# Shaping a nanobody against KhpA

The surface covered in this tutorial spans a helix, a neighboring strand and nearby loops of KhpA, an RNA-binding protein from Chloroflexota. The binder is a nanobody of 125 residues. Structures are computed, and the effect of each substitution on binding is judged from the modelled interface, with nothing measured in a laboratory.

Target sequence: MAETSDRNEEDTRDFSDEDGSPVDAMREMIEYIARALASNPDNVSVTDEGDGDHIFLRLSVDDEDKGKVIGRNGRVAQSMRSLLRVAAVKTDTRVSLEID

Starting nanobody: QVQLVETGGGLVQTGGSLRLSCKASGRVSSLRVVGWFRQAPGKERDFVAKISLRDGSTTYADSVKGRFTISRDNASNMVYLLMNNLKPEDTAVYYCAATQSIILKPPNPSLYQYWGQGTQVTVSS

Co-folded model of the target and the binder:
Amino acid sequence: MAETSDRNEEDTRDFSDEDGSPVDAMREMIEYIARALASNPDNVSVTDEGDGDHIFLRLSVDDEDKGKVIGRNGRVAQSMRSLLRVAAVKTDTRVSLEID
Amino acid sequence: QVQLVETGGGLVQTGGSLRLSCKASGRVSSLRVVGWFRQAPGKERDFVAKISLRDGSTTYADSVKGRFTISRDNASNMVYLLMNNLKPEDTAVYYCAATQSIILKPPNPSLYQYWGQGTQVTVSS
């Protein structure tokens, strides 16, 4: 019977941490997709905020690329949200996507 | 979630050197890029340099190449800007900025999520 409660102090002490957190993976997934769709991929930014219960991803793109990441009738954004929902279930997180 | 504090600004003669420091605290392991920007009176905020925290790659504005060096110390959560051969045109408030996103094209300050309060650098003739 193993008891582990080493949740916080070891995780986030310096710049070189590569723990591969689920939030980082989700952020990088959205970043990759948005860069593939954007005419100006260099101006794509994805950041996260929130607390341990709910993570909000914020995707920022140039104005000319907003339609590309939203898609007709919002279908591209819906697809990205569906992928995040699946990832969130696998990692016990709740994630929302905001597109600026 | 992340605080940035700049130190090292001051008054220096033309041709002199300064080293600026940016200390990051809070949720620093999520950061991917740190950059330096500067703003002279009456001017827009201009890009100076950036460094990728993962691989250490750097990018500089043309106006500072060969004179300024950005570096990092990941263990202490510090990023430095060594400024050599300073000119009066380098006079500005210098800001440290950081983001969780990998930034491929450095000039756009709107891509940076966190900002310090700034430190004044004044280069006298």

Numbering is sequential along each chain and follows no antibody scheme. On the target, the helical part runs from V23 to R35 and the strand from S45 to E49, while the loops include F15, D42 and N43.

Each mutant is built on, and compared with, the best design so far, called the template. The first template is the starting nanobody, which has no reliably predicted position on the target.

## 1. G26D

Say we put G26D into the binder's CDR1. Gain, loss, or no real change in predicted binding? A loss. Aspartate adds a negative charge and restricts the backbone more than glycine does. Neither design docks convincingly, however, so no contact explains the drop.

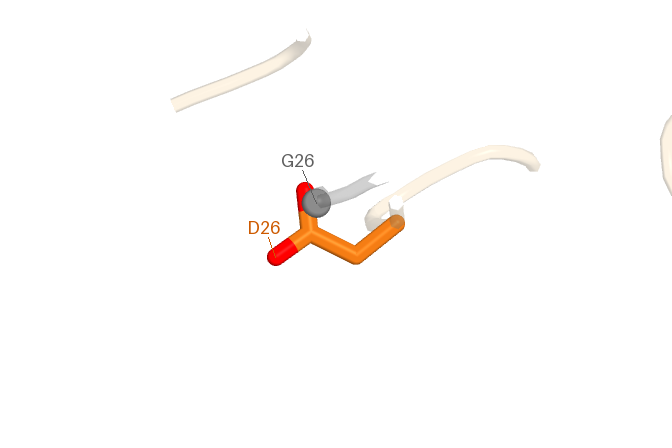
G26D, with the old binder laid onto the new pose and no target residue close enough to draw; close-ups show old side chains in gray, new ones in orange and target residues in blue. These views use one predicted model apiece and draw its polar contacts as dashes; the text follows the consensus of the predictions, so the two can differ.

## 2. L53F

Does L53F, in CDR2, favor binding or disfavor it? The prediction disfavors it. An aromatic ring offers more nonpolar surface than leucine, but the binder's placement remains uncertain and the cause is unclear.

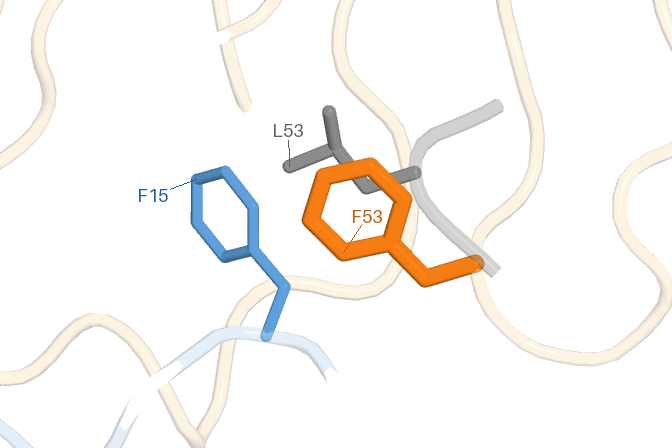
L53F shown with target F15.

## 3. V33A

Would the V33A mutant outcompete the template for the target? No, it is predicted to lose. Alanine removes two methyl groups from this CDR1 position. With no dependable pose for either design, we cannot tell what those groups contribute.

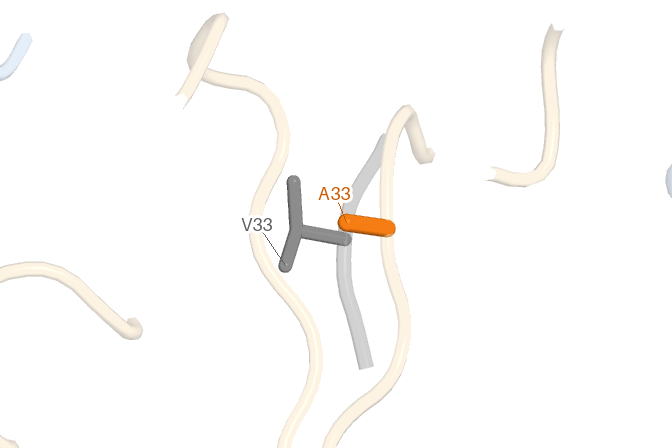
V33A, with no target residue near enough to draw.

## 4. R27Y and R32D

If the binder carried R27Y and R32D, would it hold the target more firmly? No, it is expected to hold less firmly. CDR1 gives up two positive charges and gains a negative one, which may suit an acidic target poorly. The pose is still unresolved, and the two effects cannot be separated.

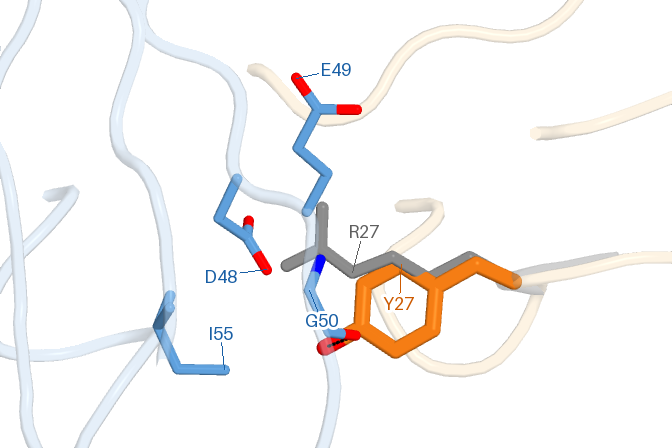
R27Y with target D48, E49, G50 and I55, the old binder laid onto the new pose.

## 5. R32E

Does R32E improve binding, or is it a liability? It is a predicted liability. Here the charge reversal at binder position 32 is tested alone. Repulsion from the target's many carboxylates is a reasonable guess, though there is no trustworthy pose to confirm it.

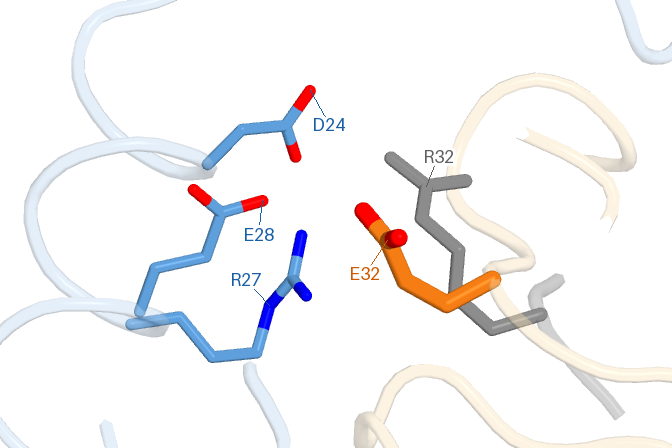
R32E shown with target D24, R27 and E28.

## 6. S30D

Suppose we introduce S30D into CDR1. Does predicted binding rise, fall or hold steady? It falls, and the binder still has no settled position. Every mutant so far that adds an acid to CDR1 has fared worse, which hints that negative charge is unwelcome there. The starting nanobody remains the template.

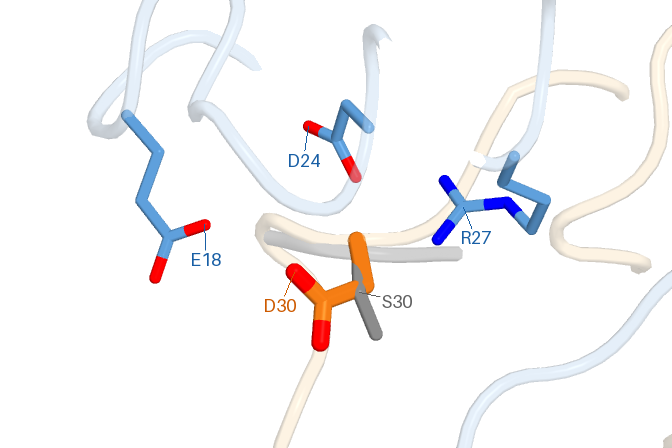
S30D shown with target E18, D24 and R27.

## 7. I102G and L104Y

Do I102G and L104Y, both in CDR3, favor binding or disfavor it? They favor it in the prediction, and a well-defined pose appears. Binder Y104 hydrogen-bonds to target E31 and rests against R35 and D42, while G102 just grazes E31.

Tyrosine combines a broad packing surface with a hydroxyl that leucine lacks, and glycine may give the loop room to settle. Neither can take sole credit. Both are carried into the new template.

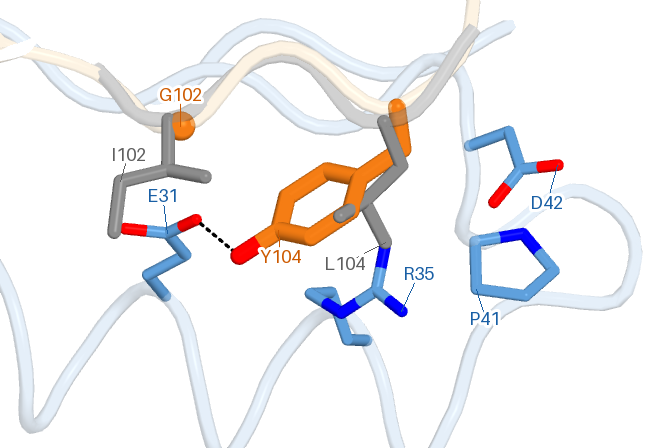
I102G and L104Y shown with target E31, R35, P41 and D42.

## 8. V34M

Would the V34M mutant outcompete the template? Probably not, as they look evenly matched in the model. In CDR1, valine has no consistent target contact, whereas the longer methionine reaches target F15. Elsewhere, binder N108 gains a hydrogen bond to target N43, and binder N74 loses its packing against target S16. These changes may offset one another, and V34 stays.

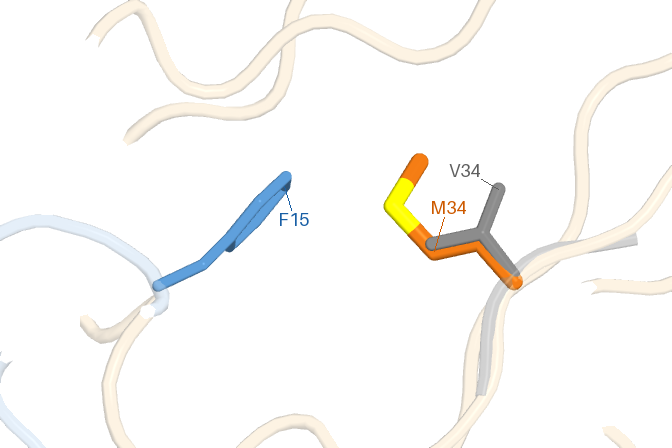
V34M shown with target F15.

## 9. R27K

With R27K in CDR1, would the binder grip the target more firmly? No, its predicted grip is far weaker. The binder's R27 forms a salt bridge with target D48, despite lying near the like charge of the target's own R27. With lysine, the pose is no longer reliable.

Since the charge is preserved, the likely difference is arginine's longer reach and its flat guanidinium group, which can offer a carboxylate two hydrogen bonds.

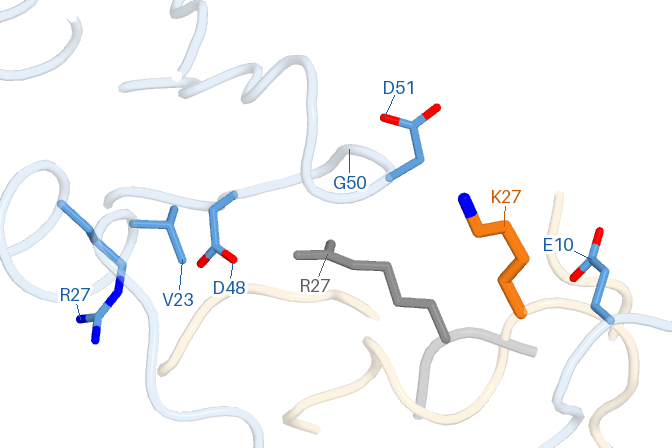
R27K shown with target residues including V23, R27, D48 and G50.

## 10. I103V

Is I103V, in CDR3, an improvement or a liability? It is a predicted improvement. Neither side chain makes lasting contact with the target, so the contacts do not explain the gain. Trimming one carbon may help the loop arrange itself between G102 and Y104. V103 joins the template.

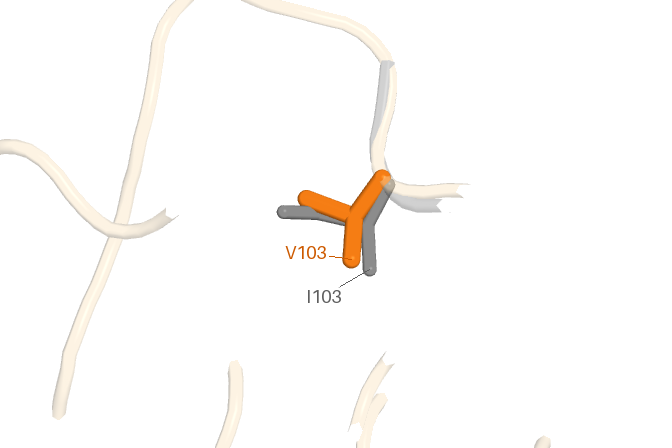
I103V, with no target residue close enough to draw.

## 11. S29K and Q100R

Say we combine S29K in CDR1 with Q100R in CDR3. Gain, loss, or little change? A large predicted loss. Binder position 29 switches its packing from target D17 to R13. Binder Q100 hydrogen-bonds to both the side chain and backbone of target D48. R100 loses both bonds, though it still lies against target R27 and adds a backbone hydrogen bond to it.

Binder R32 also replaces binder R27 as a close neighbor of that target arginine. Both new positive residues meet arginines, so added positive charge may be misplaced even on an acidic target. The blame cannot be divided.

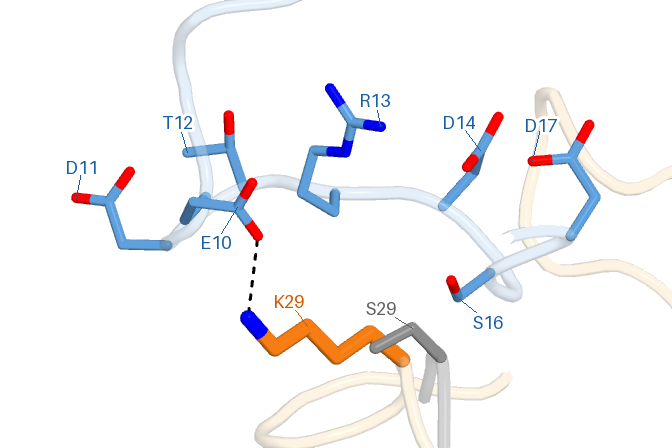
S29K shown with target residues including R13, D14, S16 and D17.

## 12. S30T and L31F

Do S30T and L31F together favor binding or disfavor it? The model strongly disfavors them. In the template's CDR1, S30 only brushes target D24 and R27, and L31 lightly touches target F15. The mutant no longer docks with confidence. Both replacements are bulkier, so one or both may crowd the interface or distort the loop.

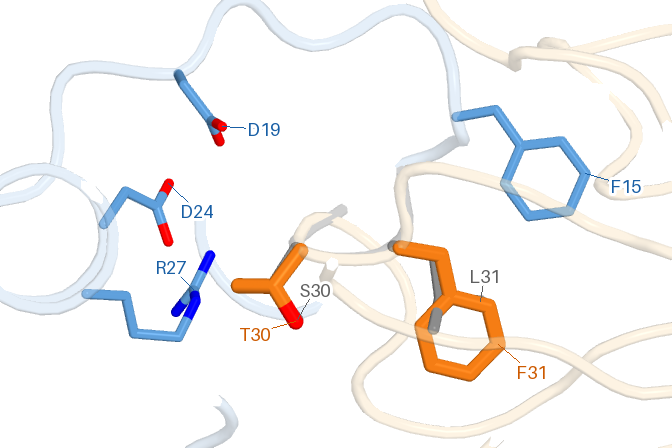
S30T and L31F with target F15, D19, D24 and R27, the mutant laid onto the earlier design's pose.

## 13. R54I

Could the R54I mutant outcompete the template? No, it is expected to lose. From CDR2, binder R54 forms salt bridges with target D19 and E28. Isoleucine is shorter and uncharged, and it keeps no stable contact. The missing charge pairs probably account for the decline.

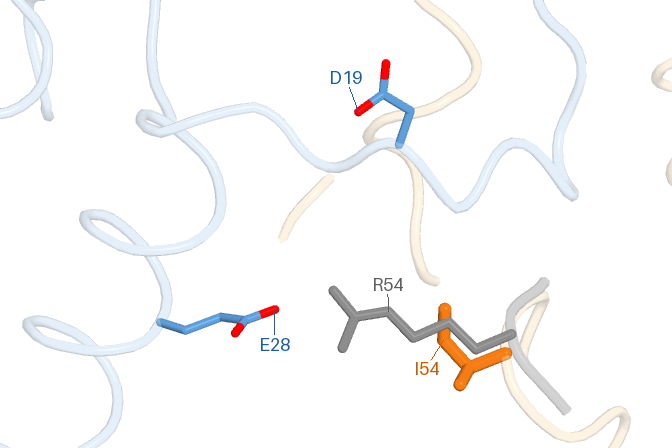
R54I shown with target D19 and E28.

## 14. R32Q and Y104N

If the binder carried R32Q and Y104N, would it hold on more firmly? No, much less firmly, according to the prediction. Binder R32 forms a salt bridge with target E31, whereas Q32 merely skims E31 and R27. N104 hydrogen-bonds to target D42 but gives up tyrosine's bond to E31 and its packing against R35 and D42.

Binder S101 also shifts its hydrogen bond from the backbone of target V46 to that of V44, and binder N74 leaves target S16. Stripping two partners from E31 is a plausible cause, although neither substitution is tested alone.

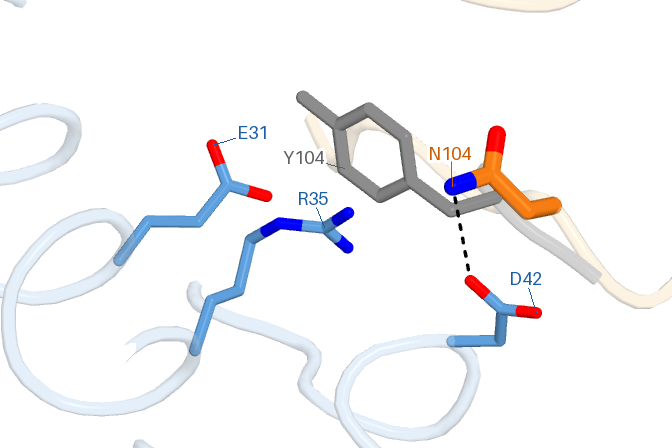
Y104N shown with target E31, R35 and D42.

## 15. L111K and Q113Y

Do L111K and Q113Y improve binding, or are they a liability? As a pair, they are a severe predicted liability. In the template's CDR3, L111 sits against target N43 and Q113 against target T47. The mutant has no dependable pose. Either the new charge or the bulky ring could upset the fit along the target's strand and the loop before it.

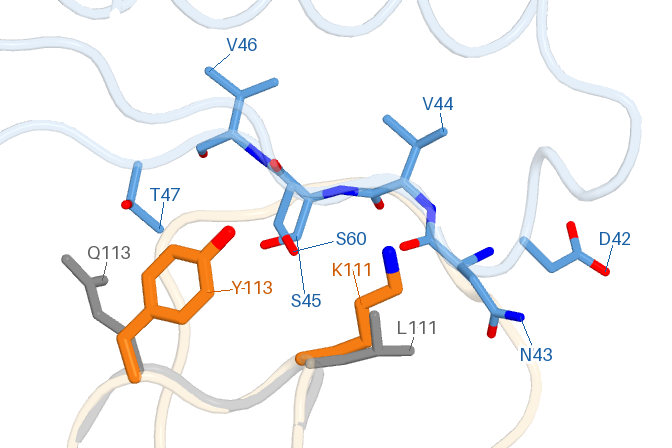
L111K and Q113Y with target residues including N43, S45 and T47, the mutant laid onto the earlier design's pose.

## 16. K105N

Suppose we make K105N in CDR3. Gain, loss, or no real change in predicted binding? A large gain. Binder K105 packs against target D42 without forming a salt bridge. Asparagine keeps that packing and adds a hydrogen bond to target N43, while binder Y104 now also packs against target E31.

A short amide seems to fit this loop better than a long, charged side chain, even beside an acid. N105 is carried into the template.

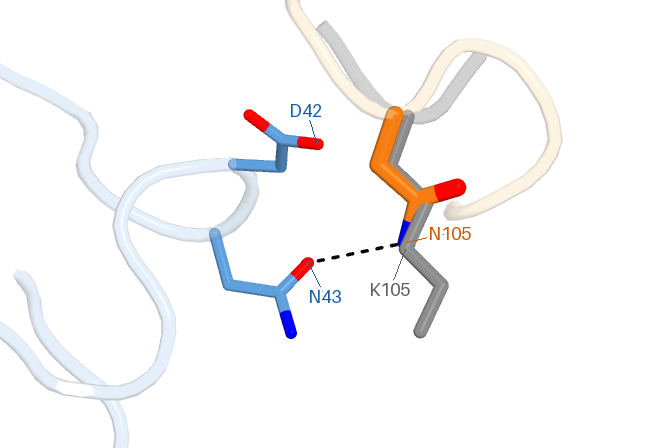
K105N shown with target D42 and N43.

## 17. S101N

Does S101N, in CDR3, favor binding or disfavor it? The prediction disfavors it heavily. Binder S101 hydrogen-bonds to target E31 and to the backbone of V46, and nestles against S45 and V46. Asparagine retains only the S45 contact, and binder Y104 loses both its bond to E31 and its packing there.

Serine's small hydroxyl appears to bridge the helix and the strand in a space too tight for an amide.

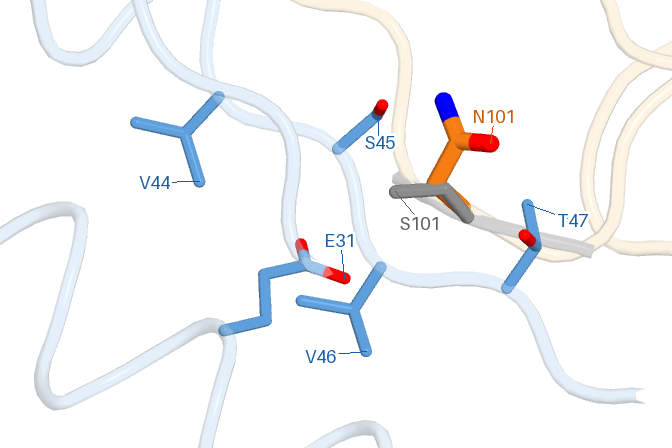
S101N shown with target E31, V44, S45, V46 and T47.

## 18. N108T

Would the N108T mutant outcompete the template? No, it is predicted to lose by a wide margin. In CDR3, binder N108 hydrogen-bonds to target N43, and with threonine the whole pose becomes uncertain. Threonine is polar too, but it is shorter and branches near the backbone, so it may miss N43 or reshape the loop.

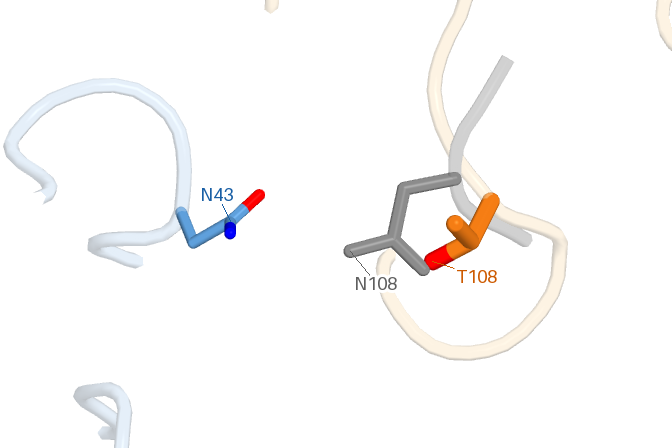
N108T with target N43, the mutant laid onto the earlier design's pose.

## What KhpA wants from a binder

The best design is the mutant from step 16, which carries I102G, I103V, L104Y and K105N, all in CDR3. It is predicted to bind far better than the starting nanobody, with a confidently modelled interface.

Final nanobody: QVQLVETGGGLVQTGGSLRLSCKASGRVSSLRVVGWFRQAPGKERDFVAKISLRDGSTTYADSVKGRFTISRDNASNMVYLLMNNLKPEDTAVYYCAATQSGVYNPPNPSLYQYWGQGTQVTVSS

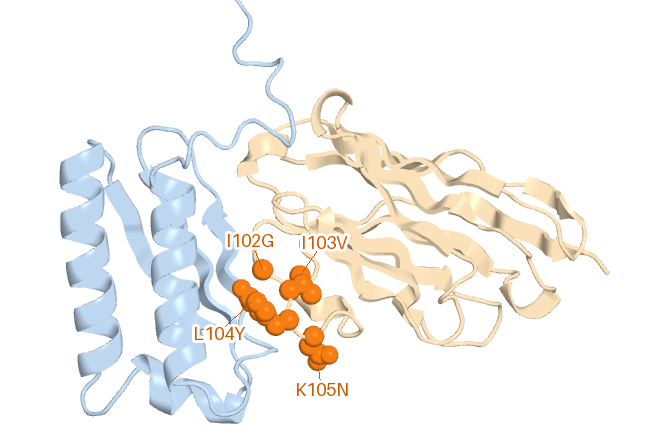
The whole final complex, with the target in pale blue, the binder in pale orange and side chains that differ from the start as orange spheres.

The predictions favor a binder that surrounds target E31. It receives a salt bridge from binder R32 and hydrogen bonds from the small hydroxyl of S101, the backbone of G102 and the phenol of Y104. Between those last two, valine does better than isoleucine at position 103.

Amides suit the target's strand and adjoining loop. Binder Q100 bonds to target D48, and binder N105 and N108 both bond to target N43, with binder L111 and Q113 packing alongside. Arginine is favored at binder positions 27 and 54, which pair with target D48 and E28. Target F15 is cradled by binder A24, V28, L53, N74 and N77, although extra contact from methionine at position 34 brings no predicted benefit.

The predictions argue against adding acids to CDR1, exchanging binder R27 for lysine, enlarging S101 or shortening N108. Paired substitutions also caution against extra bulk at binder positions 30 and 31, and against placing positive charges beside the target's arginines. On this acidic surface, the favored side chains are those with the size and reach to meet a specific partner.